The site on this archaeal MaoC-like domain-containing protein posed a problem of mixed chemistry. Hydrophobic side chains on a helix and neighbouring strands lay among lysines, arginines and acids, so a binder had to cover the greasy surface without burying charges unpaired.

Target sequence: MVNKIRAIEIKDFIGKKFFTRWSKVTQEEINKFADITKDHQFIHVNPERAKLSIYGKTVAHGFYVLSMLGFFTLQNGDTDSMQFYITDAKTIINYGFDKIRFISPVPAGSLIRDVSFISKVELVKRGMKFTSNHTIEIKGQEKPAVIADWINLLIL

Starting sequence of the helical, 72-residue minibinder: SLEDFLEKLGVKEQLKKLTDKAKKKMKDKKAFEALKKKVDDYLDAASKGKMTEESAFMSAFDIVNALEDAID

Predicted structure:
Amino acid sequence: MVNKIRAIEIKDFIGKKFFTRWSKVTQEEINKFADITKDHQFIHVNPERAKLSIYGKTVAHGFYVLSMLGFFTLQNGDTDSMQFYITDAKTIINYGFDKIRFISPVPAGSLIRDVSFISKVELVKRGMKFTSNHTIEIKGQEKPAVIADWINLLIL
Amino acid sequence: SLEDFLEKLGVKEQLKKLTDKAKKKMKDKKAFEALKKKVDDYLDAASKGKMTEESAFMSAFDIVNALEDAID
């Protein structure tokens, strides 16, 4: 369900956690990402060589796992999804990140999800920045795949 | 309270930060004192509950714009 709110109502969501459903990271998806980004390192795309590596199988590109933040925010119909429609905004700009850490490799076939919350808002000249804290978890593992502080600029 | 509302939006922290930066960067000290007075008057009105949440938000936005314009 999309949260229809005005910009000032973002305050009501600061610290509120959202959990996505689990999604599988497949070898096919990894291979497609490799083709698009032209990053065909054997640890991603060559199962025979990767099984001899310290990972024991192929692993997803860290950037692929990070790029899934767009997918996680668009999980319509998931009541735990963090998706906002800001009714009084002209636009929302992907401003960037304050922090990204690639903590754990994601083997092909793993299930991942995003756990997120808005940690900070800041009034600026063109509107409002809001920072969301994201932890991309790997099912069955204590350490996450990725942690990131994602900044969006809401133009008012 | 109105102060709690503004605190959750980081308004007081942002106004302090930008006012400190404007003090360091503005050559026209009379213009700076005018901006500082706007900030101080806004915070005083907010502490006394003399604005609605919406008008407080819009006024803060206008003051932030003025401070950032002065710093640029």

Every substitution was made in the binder, and each mutant was built from, and compared with, the best design so far. All structures and changes in binding described here were computed, not measured.

## Mutant 1: positions 14 and 65

Glutamine 14 to tyrosine was combined with asparagine 65 to phenylalanine. Gln14 had hydrogen-bonded to target Glu122 and the Leu123 backbone, while Asn65 lay against target Lys125. The pair was predicted to weaken binding. No reliable pose emerged, so lost hydrogen bonds and added bulk were only possible explanations.

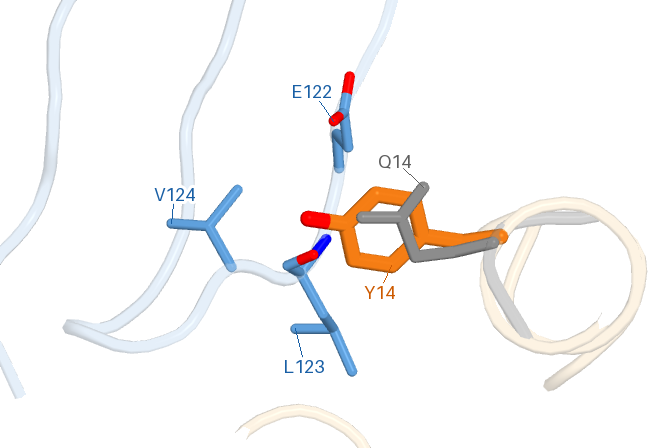
Glutamine 14 to tyrosine, overlaid on the earlier pose near target Glu122 and Leu123, with the old side chain gray, the new one orange and target residues blue. The close-ups each come from a single predicted structure, whose polar contacts are dashed; the description keeps to bonds found in a majority of the models.

## Mutant 2: positions 9 and 61

The substitutions were leucine 9 to tyrosine and phenylalanine 61 to methionine. Leu9 had touched target Lys11 and Val121, and Phe61 target Arg126 and Gly127. Predicted binding was essentially unchanged, and neither was kept. Tyr9 reached target Ile8, Ile10 and Met128 and formed backbone hydrogen bonds, but Met61 lost Arg126 and binder Glu68 lost its backbone hydrogen bond to target Lys125. Gains and losses may have cancelled.

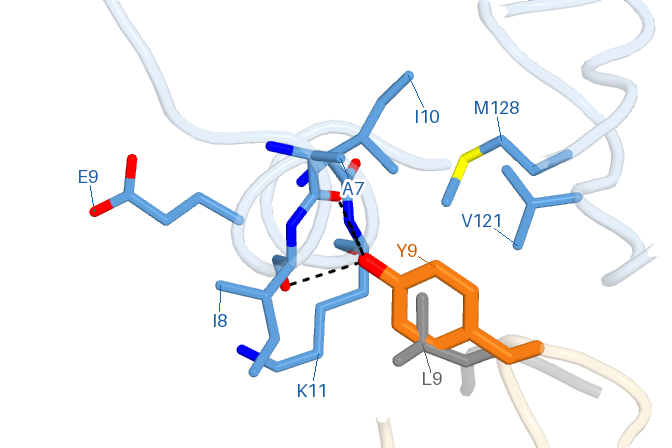
Leucine 9 to tyrosine, with target Ile8, Lys11, Val121 and Met128.

## Mutant 3: positions 9 and 60

Leucine 9 to phenylalanine, beside target Lys11 and Val121, came with alanine 60 to isoleucine, where the alanine had only grazed target Leu123. The calculation favored this mutant, making it the best design so far. Phe9 extended to target Ile8, Leu123 and Met128, and Ile60 rested on Leu123. Binder Asp4 gained a salt bridge to target Lys11, while binder Lys17 lost its bridge to target Glu122. Fuller hydrophobic coverage probably outweighed that loss.

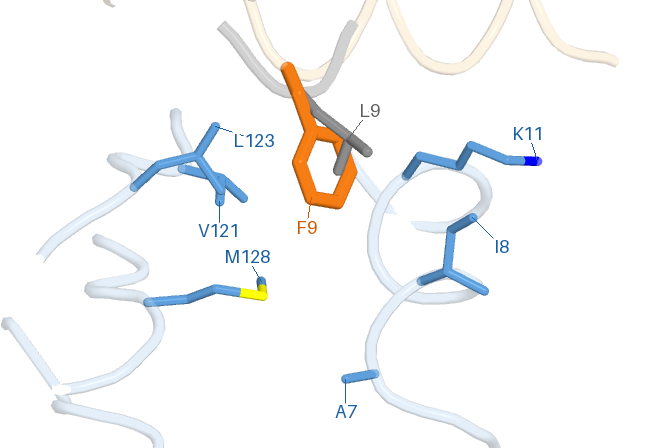
Leucine 9 to phenylalanine, with target Ile8, Val121, Leu123 and Met128.

## Mutant 4: positions 5 and 53

Phenylalanine 5 to tyrosine accompanied glutamate 53 to serine. Phe5 had packed against target Ile8 and Lys11, and Glu53 had touched Ile8 and paired with the charge of Lys11. Binding was predicted to weaken greatly, and the pose was uncertain. Serine could not supply that salt bridge, though either substitution might have been responsible.

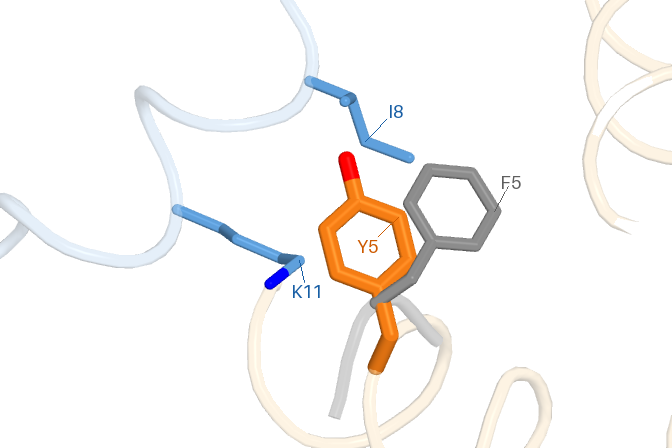
Phenylalanine 5 to tyrosine, overlaid on the earlier pose beside target Ile8 and Lys11.

## Mutant 5: positions 5, 54 and 61

Phenylalanine 5 to tyrosine, beside target Ile8 and Lys11, was joined by glutamate 54 to proline and phenylalanine 61 to leucine. Glu54 had formed a salt bridge with target Arg6, and Phe61 now lay against target Leu123, Gly127 and Leu156. The combination was strongly disfavored by the calculation and gave no dependable pose. Proline removed a charge and may also have distorted the fourth helix.

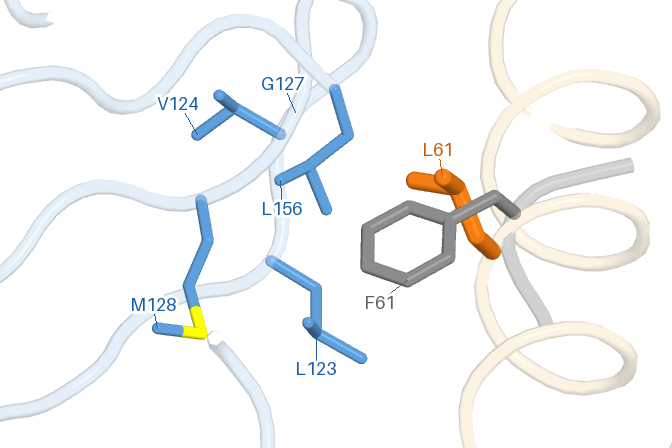
Phenylalanine 61 to leucine, with target Leu123, Gly127 and Leu156.

## Mutant 6: positions 54 and 60

Glutamate 54 to aspartate shortened the partner of target Arg6, and isoleucine 60 to alanine reversed the earlier substitution against target Leu123. Together they were predicted to strengthen binding greatly, and both were carried forward. Asp54 kept the salt bridge. Ala60 scarcely reached Leu123, but binder Phe57 regained contact with it, and binder Lys8 met target Ile14. A less flexible acid, relief of crowding, or both could have explained the gain.

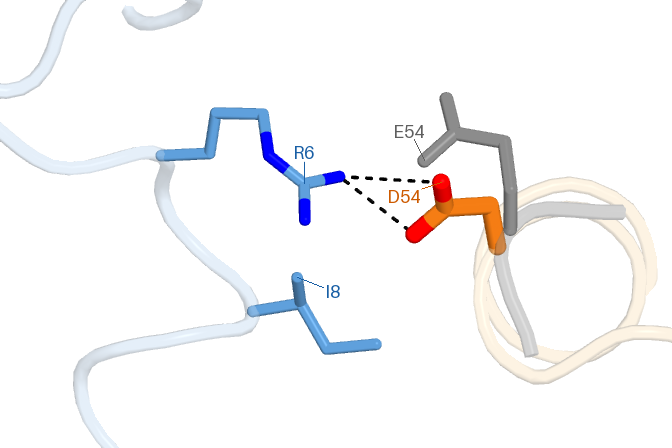
Glutamate 54 to aspartate, with target Arg6 and Ile8.

## Mutant 7: positions 53 and 54

Glutamate 53 to alanine and aspartate 54 to methionine replaced the salt-bridge partners of target Lys11 and Arg6, respectively. A large weakening of binding was predicted. Ala53 only brushed target Ile8, and Met54 lay against Arg6 without balancing its charge. Nonpolar contact was apparently a poor replacement for these ion pairs.

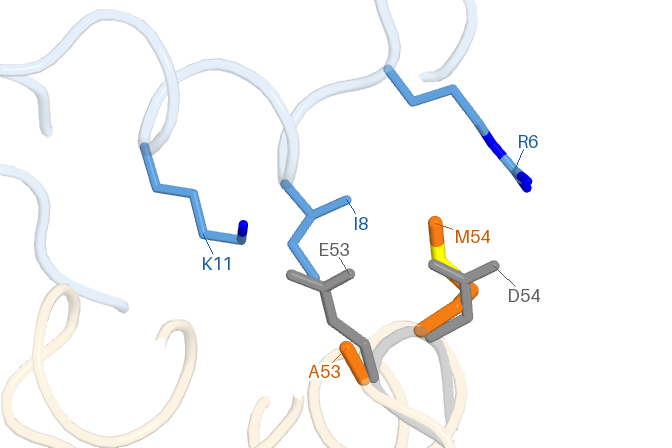
Glutamate 53 to alanine and aspartate 54 to methionine, with target Arg6, Ile8 and Lys11.

## Mutant 8: positions 19, 58 and 61

This mutant combined threonine 19 to valine, methionine 58 to glutamate and phenylalanine 61 to leucine. Only Phe61 had steadily touched the target, at Arg126, Gly127 and Leu156. The trio was favored by the calculation and became the best design so far. Leu61 retained Gly127 and Leu156, while Val19 and Glu58 made no steady target contact. The contacts did not explain the improvement.

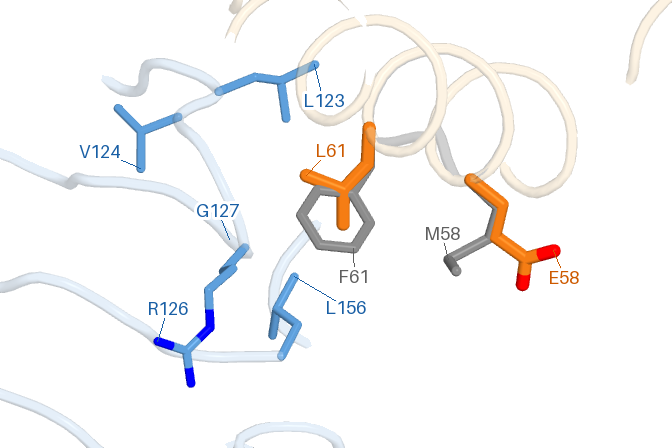
Phenylalanine 61 to leucine and methionine 58 to glutamate, with target Arg126, Gly127 and Leu156.

## Mutant 9: positions 5 and 11

Phenylalanine 5 to tyrosine, against target Ile8 and Lys11, was paired with valine 11 to alanine, at the fringe of target Leu123. The calculation strongly disfavored the pair. Tyr5 lost Ile8, Ala11 had no steady target contact, and the bridge from binder Asp4 to target Lys11 disappeared. The new hydroxyl or the space left by valine may have unsettled the packing.

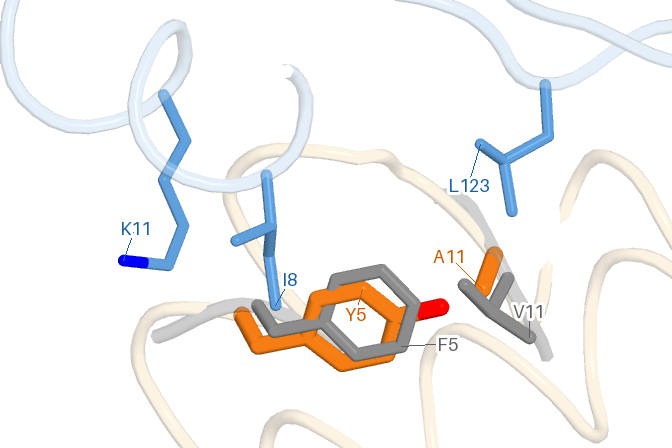
Phenylalanine 5 to tyrosine and valine 11 to alanine, with target Ile8, Lys11 and Leu123.

## Mutant 10: positions 53 and 68

Glutamate 53 to threonine came with glutamate 68 to tyrosine. Glu53 had touched target Ile8 and bridged to Lys11, while Glu68 lay along target Lys125. The mutant was predicted to bind more weakly. Tyr68 added contact with target Val124, but Thr53 hardly reached Ile8 and lost the bridge. As in mutants 4 and 7, the missing carboxylate was a plausible cause.

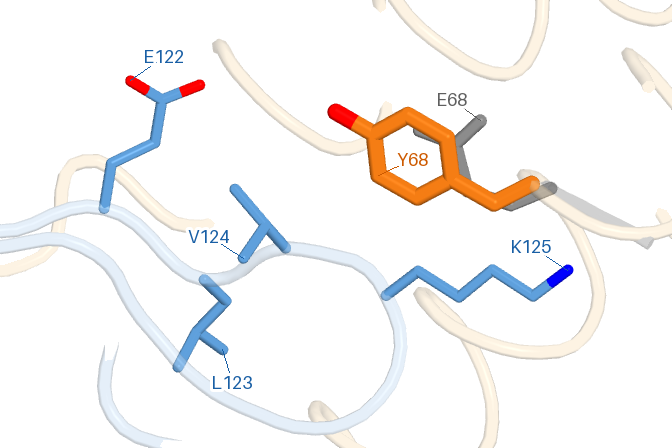
Glutamate 68 to tyrosine, with target Val124 and Lys125.

## Mutant 11: positions 5 and 11

Here phenylalanine 5 to tyrosine accompanied valine 11 to isoleucine. Phe5 had rested on target Ile8 and Lys11, and Val11 had skimmed target Leu123. Predicted binding fell sharply. Tyr5 kept both neighbours and Ile11 packed against Leu123, so the contacts offered no explanation. Tyr5 was never tested alone, but its repeated poor showing suggested a cost for placing a hydroxyl here.

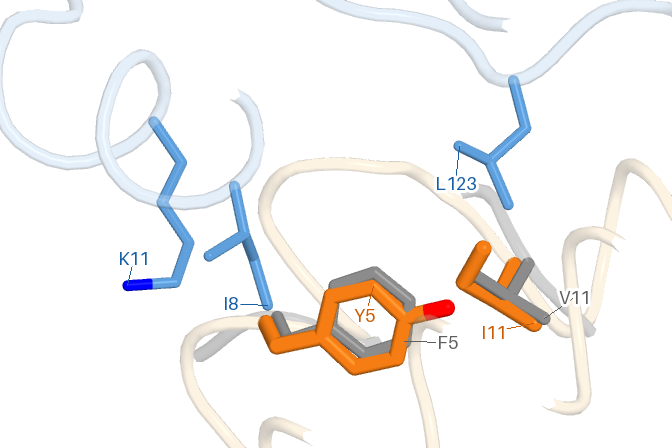
Phenylalanine 5 to tyrosine and valine 11 to isoleucine, with target Ile8, Lys11 and Leu123.

## Mutant 12: positions 14, 61 and 65

The substitutions were glutamine 14 to glutamate, leucine 61 to valine and asparagine 65 to aspartate. Gln14 and Asn65 had hydrogen-bonded to the backbone of target Leu123 and Arg126, respectively, and Leu61 had touched target Gly127 and Leu156. The calculation disfavored the set. Asp65 kept its hydrogen bond, but Glu14 did not, perhaps because a carboxylate cannot donate one. Val61 seemed too short to pack well.

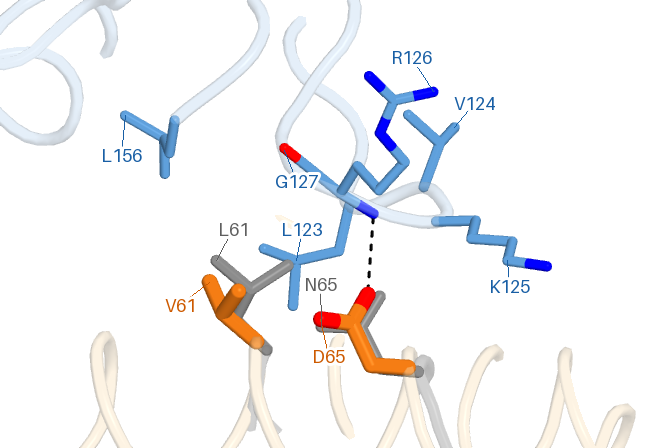
Leucine 61 to valine and asparagine 65 to aspartate, with target Arg126, Gly127 and Leu156.

## Mutant 13: positions 4 and 57

Aspartate 4 to threonine was combined with phenylalanine 57 to tyrosine. Asp4 had bridged to target Lys11, close to the like charge of target Asp12, and Phe57 had covered target Ile8, Leu123 and Leu156. Much weaker binding was predicted. Thr4 merely touched Lys11, Tyr57 exchanged Leu156 for target Met128, and binder Leu61 also lost Leu156. Both the missing bridge and a hydroxyl amid hydrophobic residues could have contributed.

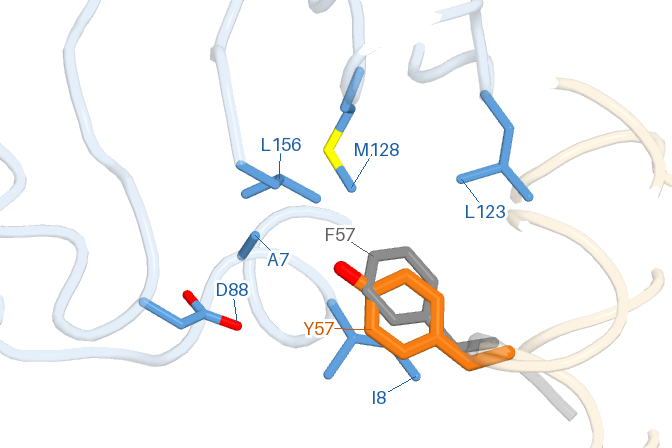
Phenylalanine 57 to tyrosine, with target Ile8, Leu123, Met128 and Leu156.

## Mutant 14: positions 9 and 60

Phenylalanine 9 to isoleucine came with alanine 60 to valine. Phe9 had spanned target Lys11, Val121, Glu122, Leu123 and Met128, while Ala60 grazed Leu123. The pair was heavily disfavored by the calculation. Ile9 lost Glu122 and Met128. Val60 met Leu123 as binder Phe57 lost it, echoing Ile60 and suggesting that these binder positions competed for space.

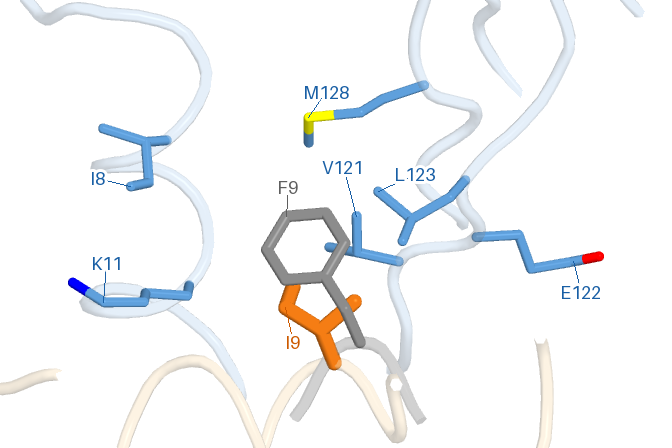
Phenylalanine 9 to isoleucine, with target Val121, Glu122, Leu123 and Met128.

## Mutant 15: positions 9 and 64

Phenylalanine 9 to glutamate replaced the ring lying across target Val121, Leu123 and Met128, and valine 64 to leucine altered a contact with target Leu123 and Val124. These were predicted to weaken binding greatly. Without a trustworthy pose, the cost of burying a charge on hydrophobic surface remained only a likely reason.

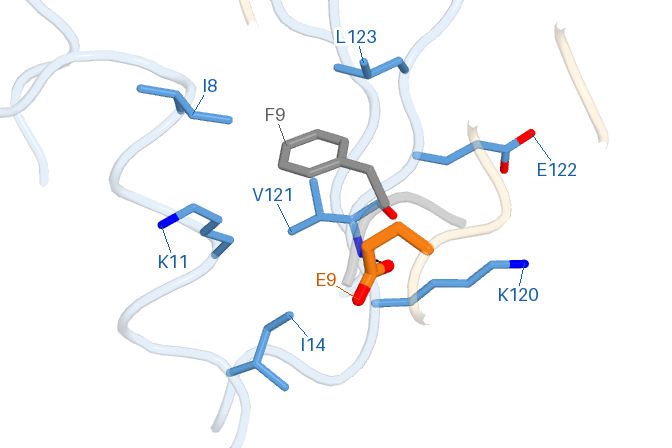
Phenylalanine 9 to glutamate, with target Lys11, Val121 and Leu123.

## Mutant 16: positions 9 and 68

Phenylalanine 9 to leucine restored the starting residue in place of the ring contacting target Lys11, Val121, Glu122, Leu123 and Met128. It accompanied glutamate 68 to threonine, beside target Lys125. The calculation strongly disfavored this mutant. Thr68 still touched Lys125, but Leu9 reached only Lys11 and Val121. Binder Gln14 and Lys17 regained polar contacts with Glu122, apparently too little to offset the lost packing and the loss of binder Asp4's salt bridge.

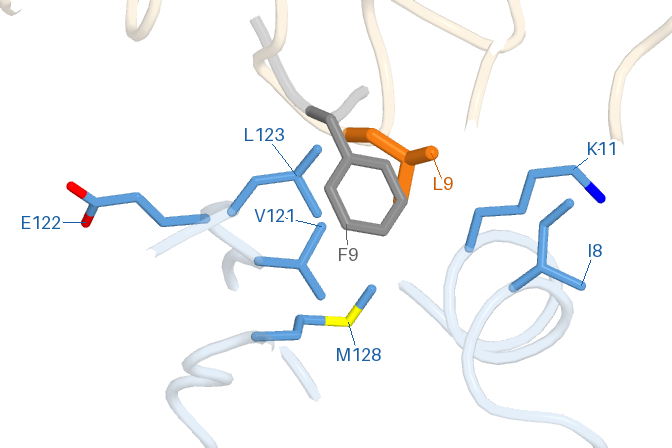
Phenylalanine 9 to leucine, with target Lys11, Val121, Leu123 and Met128.

## What the predictions favored

Mutant 8 was the best design overall, with a confidently modelled interface and much stronger predicted binding than the start. It carried Phe9, Val19, Asp54, Glu58 and Leu61.

Final sequence: SLEDFLEKFGVKEQLKKLVDKAKKKMKDKKAFEALKKKVDDYLDAASKGKMTEDSAFESALDIVNALEDAID

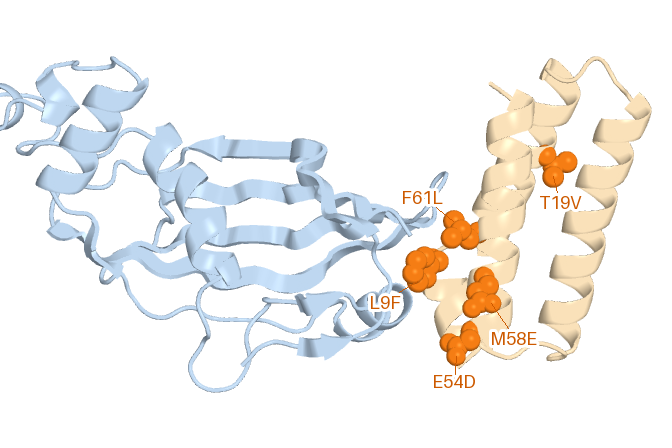
The final complex, with the target pale blue, the binder pale orange and side chains differing from the start as orange spheres.

Because substitutions always came in groups, individual preferences remained inferences. The predictions favored binder phenylalanines at 5, 9 and 57 over the patch formed by target Ile8, Val121, Leu123, Met128 and Leu156. Binder Leu61 and Val64 extended this hydrophobic cover, with a small alanine at 60 leaving room.

Around the patch, they favored acids facing the target's positive charges: binder Asp4 and Glu53 at Lys11, Asp54 at Arg6, and Glu68, Asp69 and Asp72 near Lys125, although the last two were never varied. Binder Gln14 and Asn65 supplied hydrogen bonds to the target backbone.

The calculation disfavored mutants that put tyrosine at binder position 5 or 57, placed an aliphatic or charged side chain at 9, replaced Gln14, or removed the acid at 4, 53 or 54.